# Design review: an antibody Fv against a DUF2442 domain-containing protein

Target: MDHAPILVHRIAPTGGRRVVIRIRGVDTVLGVAFSDQDLIEFLRRLDVPGPEDLVLGDSEVIAWQGGKPHVYEERDDV

Starting Fv: VH: EVQLEESGPELVKPGASVKISCKASGYDFDIRPMNWLRQKPGQGLEWIGWVLDDVNFANEKFKDKATLTADTSSSIVYMHLSSLTSDDNAVYFCTRGFREYGRDYWGEGTLLTVSS VL: DILMTQTPLSLPVSLGDQASISCRSSQSLEDRNGDSELEWYLQKPGQSPTLLIYKASKKFSGVPDRFSGSGSGTDFTLKISRVEAEDLGVYYCFQRVKVPLTFGAGTKLEVK

The two are predicted to dock like this:
């Protein structure tokens, strides 16, 4: 199932990744994360229990779109 | 006012399955997880898991017992309990809240009785 | 799993007494912000639990001032400065820092 409610978009050209929650087809932007700590904080503000375990344990509730998990800046060496 | 309405008491035979529901009413949009707990007679509380839209996260202890789902169009969440035995006798609660905004919502509890 | 140990399990009081309930966790409940993710609930007979304290010491909306929470890390205390009849029931501590989320066994506050 690819319908994770927490979507971490591709790495933006300016760095960072937009984080969105999708519920019932309604998207709400949580912010732009520049680190795992930022993503954890977005989840904590939603009252999601155990947010550190979810982010650091690569939980299926989080979908990483267009980039590697836990990477928030592109490498310019390819 | 927001209310969580759970389905009524269940009396079932050993080996059966049951589906308990929790409907949220009041303000019609809430993006926070719904949690499920159980409380066996005369005992404390156990966390079963939470559900948010199509995704759930369950306590490993209950992975073969409980399946958590949601019907997002109707604002109802469900807990399916399978292969029931008397060890599953309990009151089952749904709960959702937002502590920083003064919100703490609980269902009334669903009493499950598995006949001997 | 984080084990939550409450003491005492039963606390008989006279109305108007001060009551003190301890909760100890097997691991730190401190999150990355330095907050202890410890909550206190009261469950009256035949009712659902209700939240009293969150983040160890923050009173939930509408909770009387006679309730206070303290502690950090692994040791926490709930105090009731003057017990009233409506305060009787079972008190649970609860951690929400690490999955699976876990409760203490409960402390029954009752009239002696």
């Amino acid at each position: 199932m690819d319908h994770a409610p927490i979507l971490v978009h591709r790495i933006a050209p300016t760095g960072g990744r937009r984080v969105v929650i999708r519920i019932r087809g309604v998207d709400t932007v949580l912010g732009v994360a520049f680190s795992d700590q930022d993503l954890i904080e977005f989840l904590r503000r939603l009252d999601v229990p155990g947010p550190e375990d979810l982010v650091l344990g690569d939980s299926e509730v989080i979908a990483w779109q267009g980039g590697k998990p836990h990477v928030y800046e592109e490498r310019d060496d390819v | 006012e927001v209310q969580l309405e759970e389905s009524g008491p269940e009396l079932v035979k050993p080996g059966a399955s049951v589906k308990i529901s929790c409907k949220a009413s009041g303000y019609d949009f809430d993006i926070r997880p719904m949690n499920w707990l159980r409380q066996k007679p005369g005992q404390g509380l156990e966390w079963i898991g939470w559900v948010l839209d199509d995704v759930n996260f369950a306590n490993e202890k209950f992975k073969d017992k409980a399946t958590l789902t949601a019907d997002t169009s109707s604002s109802i969440v469900y807990m399916h309990l399978s292969s029931l035995t008397s060890d599953d006798n309990a009151v089952y609660f749904c709960t959702r809240g937002f502590r920083e905004y003064g919100r703490d919502y609980w269902g009334e509890g669903t009493l499950l009785t598995v006949s001997s | 799993d984080i084990l939550m140990t409450q003491t005492p399990l039963s606390l008989p009081v006279s109305l108007g007494d001060q009551a003190s309930i301890s909760c100890r966790s097997s691991q730190s409940l401190e999150d990355r912000n330095g907050d202890s993710e410890l909550e206190w609930y009261l469950q009256k007979p035949g009712q659902s639990p209700t939240l009293l304290i969150y983040k160890a010491s923050k009173k939930f909306s509408g909770v009387p001032d006679r309730f206070s929470g303290s502690g950090s890390g692994t040791d926490f205390t709930l105090k009731i400065s003057r017990v009233e009849a409506e305060d009787l029931g079972v008190y649970y501590c609860f951690q929400r820092v690490k999955v699976p989320l876990t409760f203490g066994a409960g402390t029954k506050l009752e009239v002696k």

The site includes a hydrophobic stretch of strand (Ile21, Ile23), a loop from Asp47 to Gly50, and charged helical residues such as Glu41, Arg44, Glu52 and Asp53. Binder residues are labelled heavy or light and numbered sequentially along each chain; unlabelled residues are the target's. Every structure and outcome here is computed, and none is measured.

## Round 1: heavy D30E and D54E

Heavy D30E with D54E seems, in the model, to enhance affinity greatly, and the pair becomes the current lead. Heavy Asp54 hydrogen-bonds to His3, whereas the longer glutamate lies against Arg22 and makes a backbone hydrogen bond with Ala4. Heavy Leu52 and Val55 also reach Ile21. Heavy position 30 has no steady contact either way, so heavy Glu54 is the likelier contributor, though neither is tested alone.

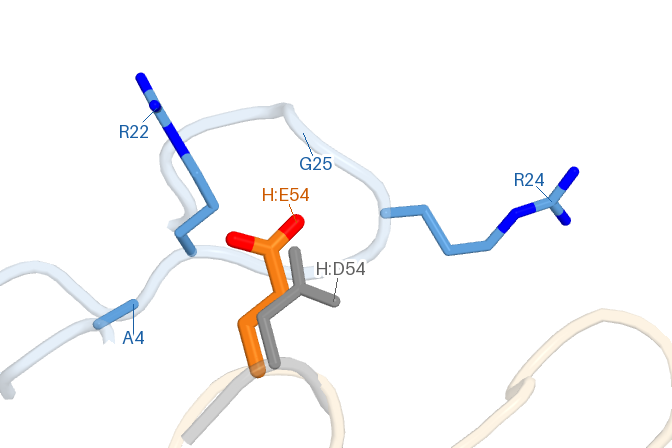
Heavy D54E near Ala4 and Arg22, with the old binder laid onto the new pose, the old side chain gray, the new orange and target residues blue. Dashes in these pictures mark polar contacts in a single prediction; a bond that most other predictions lack is treated as absent in the text.

## Round 2: heavy R32Y and light K98R

In silico, heavy R32Y with light K98R should lower affinity sharply. Heavy Tyr32 rests on Leu46 as the arginine does, and light Arg98 turns a marginal contact with Asp53 into a salt bridge. However, the heavy Glu54 bond to Ala4 and the heavy Leu52 contact with Ile21 disappear, which may outweigh it.

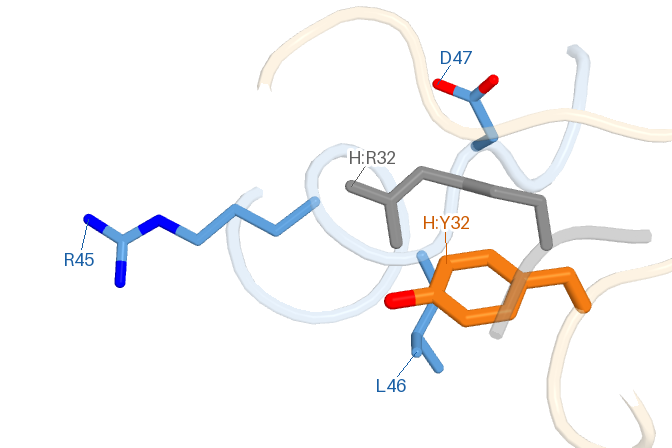
Heavy R32Y beside Arg45, Leu46 and Asp47.

## Round 3: heavy R99L and light D31P

Against the current lead, the heavy R99L, light D31P variant is predicted to bind much more weakly. Two salt bridges go: heavy Leu99 offers Asp47 only a backbone hydrogen bond, and light Pro31 merely leans on Arg44. Losing this charge pairing plausibly explains the drop.

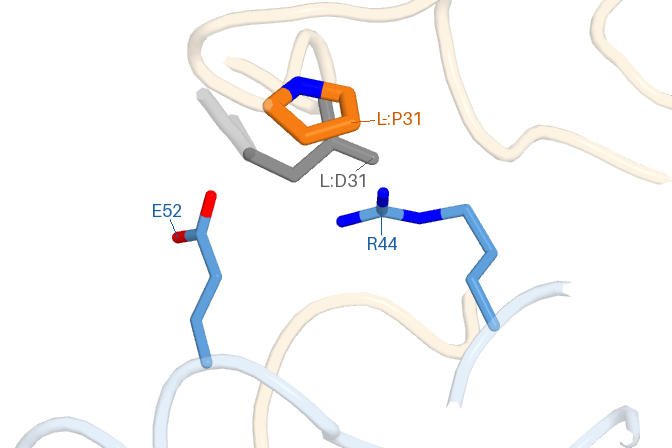
Light D31P near Arg44 and Glu52.

## Round 4: heavy R32K and light L101I

With heavy R32K and light L101I, the binder likely falls far below the current lead in predicted affinity. Both conservative replacements keep their partners, Leu46 and Pro49 respectively, so local contacts do not explain the result. The Ala4 bond and the heavy Leu52 contact with Ile21 are again lost.

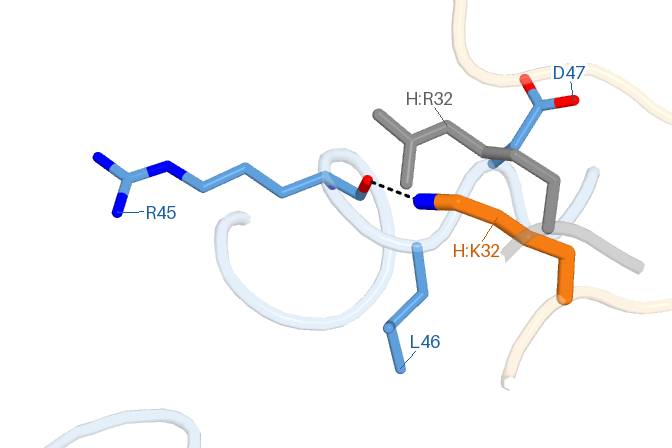
Heavy R32K beside Arg45, Leu46 and Asp47.

## Round 5: light R96K and K98R

Light R96K with K98R leaves the modelled hold on the target much looser. Light Lys96 keeps the Asp47 salt bridge and the backbone bond with Gly50, but lacks arginine's hydrogen bond to the Asp47 backbone and its packing on Pro49. Light Arg98 pairs with Glu52. Charge alone appears insufficient at light position 96.

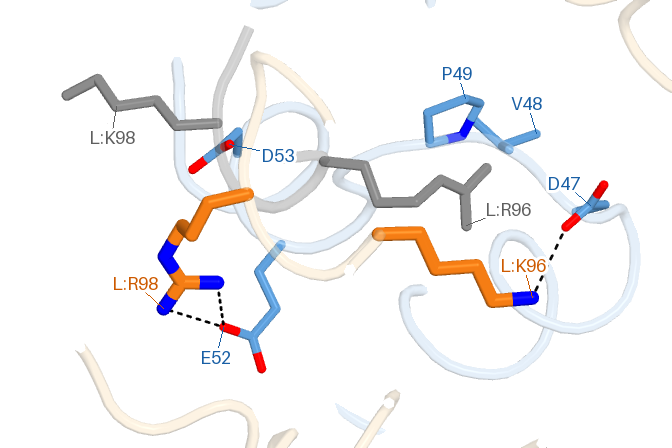
Light R96K and K98R near Asp47, Pro49, Glu52 and Asp53.

## Round 6: heavy N35P and light D31G

With heavy N35P and light D31G, the binder may well bind far less avidly, the model suggests. Light Gly31 gives up the Arg44 salt bridge, although light Glu37 forms one instead. Heavy position 35 only grazes the target before and after, but proline there could distort the binder's own backbone.

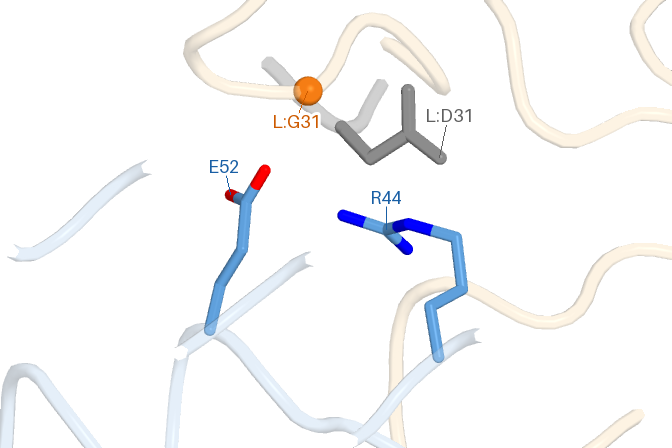
Light D31G near Arg44 and Glu52.

## Round 7: heavy L52I and light R32S

Heavy L52I with light R32S seems to enhance predicted affinity, and both are carried forward. Heavy Ile52 keeps the contact with Ile21. Light Ser32 retains arginine's packing and backbone bond with Glu52, and adds hydrogen bonds to Gln37, Arg44 and Glu52. A small hydroxyl plausibly suits this polar spot better than a long cation near Arg44.

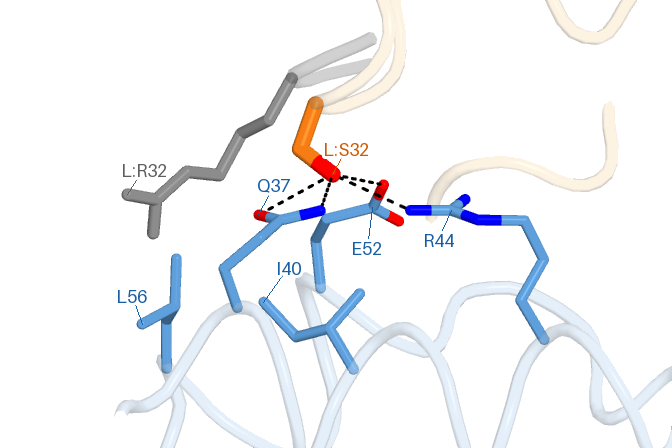
Light R32S among Gln37, Arg44 and Glu52.

## Round 8: light R96P and V97S

In silico, light R96P with V97S should lower affinity severely. The variant cannot be placed on the target with confidence, so its contacts are unknown. Light Val97 only brushes Gly50 and Asp53, making the removal of light Arg96 and its network around Asp47 the likelier cause.

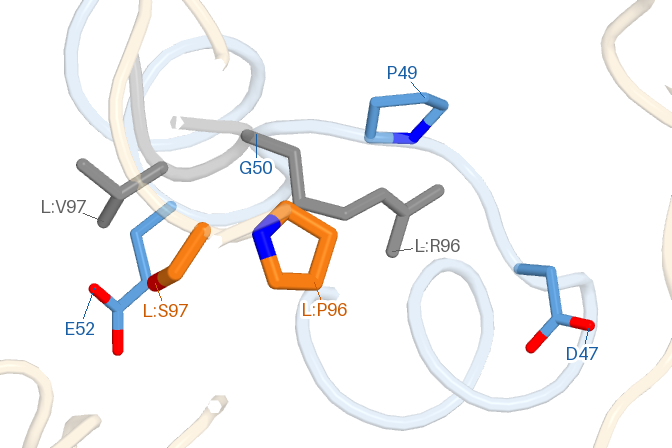
Light R96P and V97S with Asp47, Pro49, Gly50 and Glu52.

## Round 9: heavy N35E and light N33P

The heavy N35E, light N33P variant and the current lead are predicted to bind about equally, so the lead stays. Heavy position 35 remains at the fringe of Pro49. Light Pro33 trades a hydrogen bond to Gln37 for packing on Arg44, which loses its bonds to light Asp31 and Ser32. Those bonds therefore look dispensable in this setting.

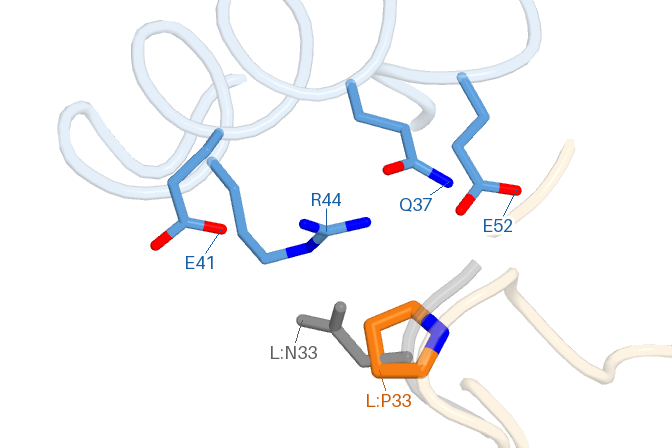
Light N33P near Gln37, Glu41 and Arg44.

## Round 10: heavy P33A and light S32T

With heavy P33A and light S32T, the binder likely sits alongside the current lead in computed affinity, and neither is kept. Heavy Ala33 stays on Val48, loses Asp47 and, having the amide hydrogen proline lacks, bonds to the Leu46 backbone. Light Thr32 preserves most of serine's hydrogen bonds.

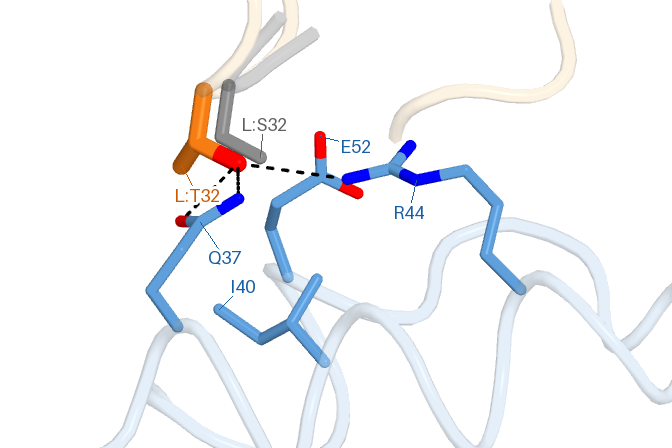
Light S32T among Gln37, Arg44 and Glu52.

## Round 11: heavy P33V and F57S

Heavy P33V with F57S leaves the predicted hold looser. Heavy Val33 keeps proline's contacts and adds a backbone bond with Leu46. Heavy Ser57, however, loses the ring's contacts with Leu54 and Val61, and light Lys98 and Val99 let go of Asp53. Uncovering that hydrophobic patch is the likelier cost.

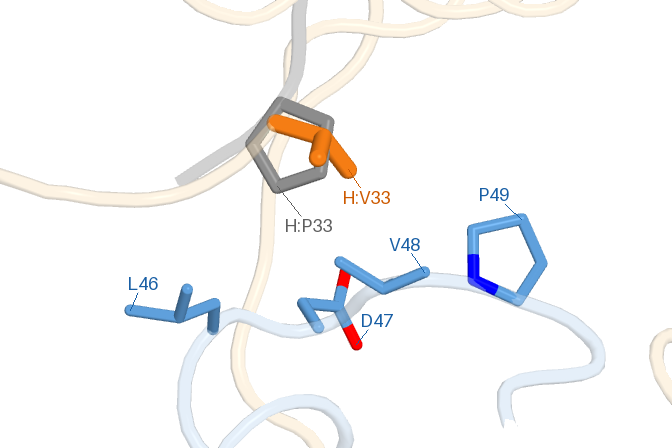
Heavy P33V beside Leu46, Asp47 and Val48.

## Round 12: heavy R32L and light V97Y

With heavy R32L and light V97Y, the binder may well bind far less avidly in the model. Heavy Leu32 lies on Leu46 but cannot make the hydrogen bond to the Arg45 backbone that arginine makes in this lead. Light Tyr97 remains peripheral despite its bulk. These modest changes do not fully explain the drop.

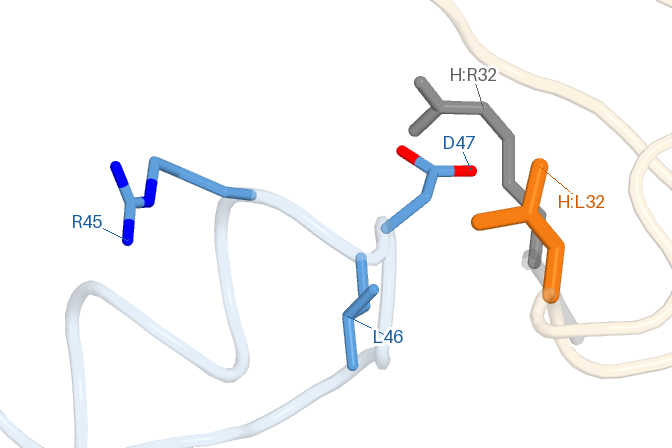
Heavy R32L beside Arg45, Leu46 and Asp47.

## Round 13: heavy F57H and light V99Y

Heavy F57H with light V99Y seems to enhance computed affinity, and both join the current lead. Heavy His57 still covers Leu54 and Val61. Light Tyr99 keeps valine's Leu54 contact and backbone bond to Asp53, spreads over Pro49, Gly50 and Asp53, and hydrogen-bonds to the Pro49 backbone. A broad ring with a polar tip probably suits this loop, though the pair is only tested together.

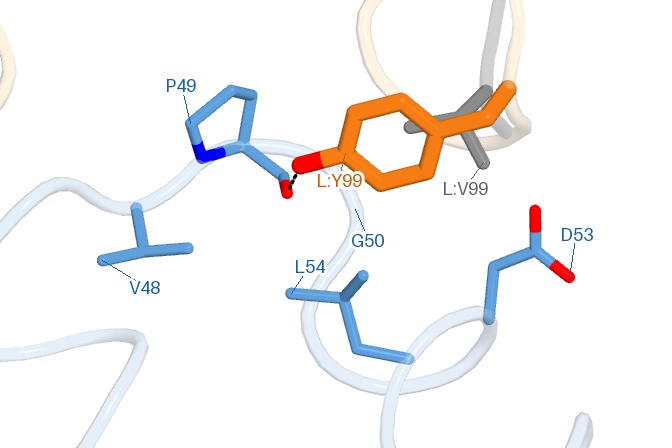
Light V99Y against Pro49, Gly50, Asp53 and Leu54.

## Round 14: heavy V55M and light N33Y

In silico, heavy V55M with light N33Y should lower affinity. Heavy Met55 adds Pro5 and Val61 to valine's Ile6 and Ile21 contacts, while light Tyr33 keeps the Glu41 bond and reaches Gln37 and Arg44. The bulk may displace neighbours: heavy Ile52 loses Ile21, heavy Glu54 loses Ala4 and light Ser32 loses Arg44.

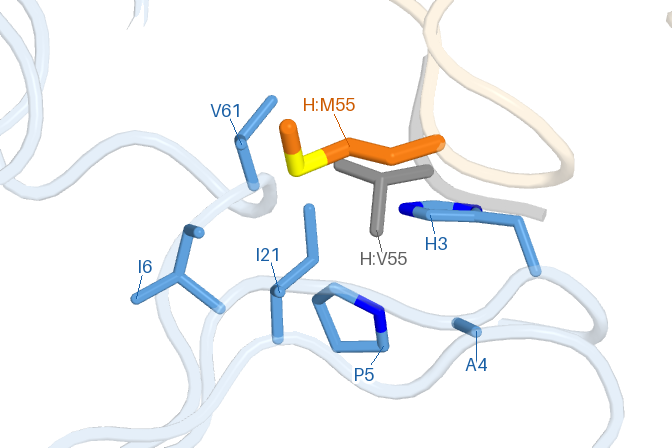
Heavy V55M among Pro5, Ile6, Ile21 and Val61.

## Round 15: heavy W50Y and light R96P

Against the current lead, the heavy W50Y, light R96P variant is expected to bind much more weakly. Heavy Tyr50 touches Pro49 but, unlike tryptophan, misses Val48. Light Pro96 retains only the backbone bond with Gly50. Both mutations thin the contacts on one loop, and their effects cannot be separated.

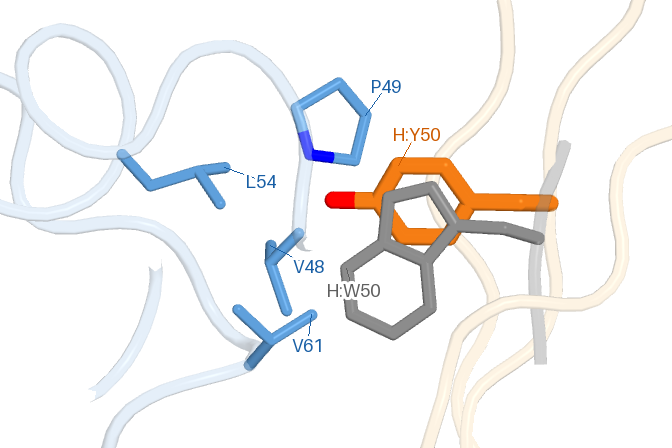
Heavy W50Y near Val48 and Pro49.

## Round 16: heavy P33Y and light R96I

With heavy P33Y and light R96I, the binder likely falls far below the current lead in predicted affinity. Heavy Tyr33 extends proline's packing to Pro49, but light Ile96 keeps only the Gly50 bond, and the heavy chain's bonds to Ala4 and the Arg24 backbone go. Extra packing apparently cannot offset these losses.

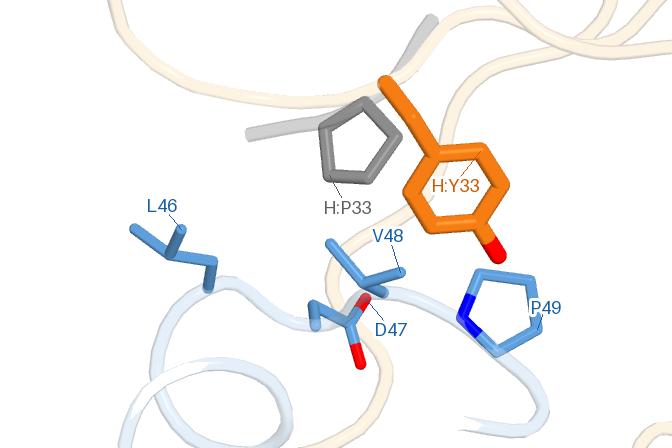
Heavy P33Y beside Asp47, Val48 and Pro49.

## Round 17: light N33K and K98H

Light N33K with K98H leaves the modelled hold about as it was, and neither is kept. Light Lys33 converts the Glu41 hydrogen bond into a salt bridge but brings positive charge close to Arg44, so the effects may cancel. Light His98 tightens a marginal contact with Asp53 into packing and a hydrogen bond, without evident benefit.

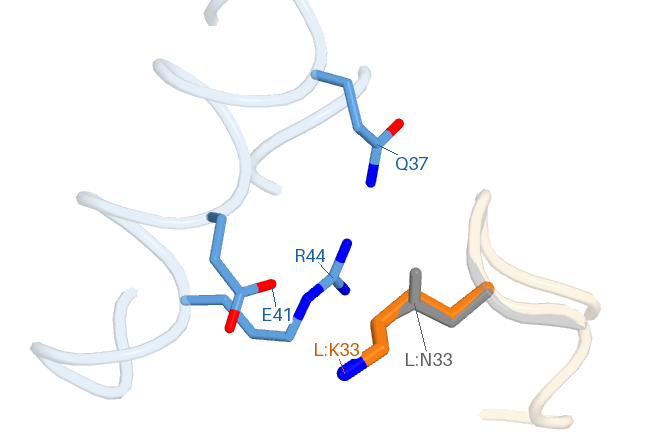
Light N33K near Gln37, Glu41 and Arg44.

## The best design

The round 13 design is best overall, with a confidently modelled interface and far better predicted binding than the start. It carries heavy D30E, L52I, D54E and F57H, and light R32S and V99Y.

Final Fv: VH: EVQLEESGPELVKPGASVKISCKASGYDFEIRPMNWLRQKPGQGLEWIGWVIDEVNHANEKFKDKATLTADTSSSIVYMHLSSLTSDDNAVYFCTRGFREYGRDYWGEGTLLTVSS VL: DILMTQTPLSLPVSLGDQASISCRSSQSLEDSNGDSELEWYLQKPGQSPTLLIYKASKKFSGVPDRFSGSGSGTDFTLKISRVEAEDLGVYYCFQRVKYPLTFGAGTKLEVK

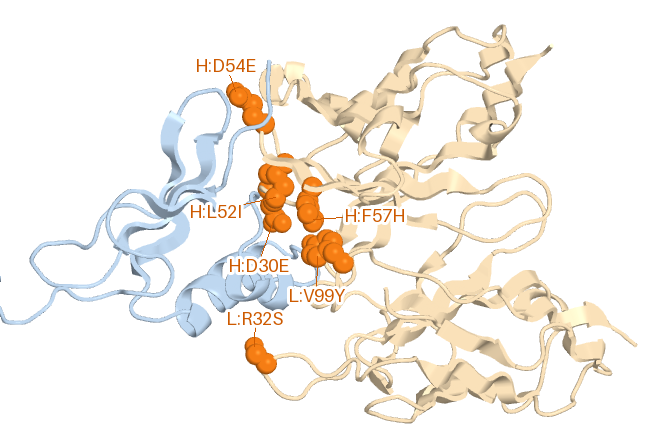
The final complex, with the target pale blue, the binder pale orange and side chains that differ from the start as orange spheres.

## What the target wants

The predictions favor a firm grip on the Asp47 to Gly50 loop: arginines at light 96 and heavy 99 facing Asp47, with heavy Trp50 and light Tyr99 against Pro49. Every variant replacing light Arg96, even with lysine, fares far worse. So does every variant replacing heavy Arg32, for less clear reasons. Mutations always come in pairs, so these assignments are inferences.

On the hydrophobic surface, they favor compact aliphatic side chains at heavy 52 and 55 against Ile21, and a ring at heavy 57 over Leu54 and Val61. Heavy Glu54 belongs beside Ala4, and their backbone bond is missing in many variants predicted to be weaker. Near Gln37, Arg44 and Glu52, a small hydroxyl suits light 32, while light 33 tolerates proline or lysine.

The predictions argue against stripping the charges around Asp47, shrinking heavy 57 to serine, or putting proline or glycine at light 31. Nor do they reward extra bulk or salt bridges that come at the expense of existing contacts.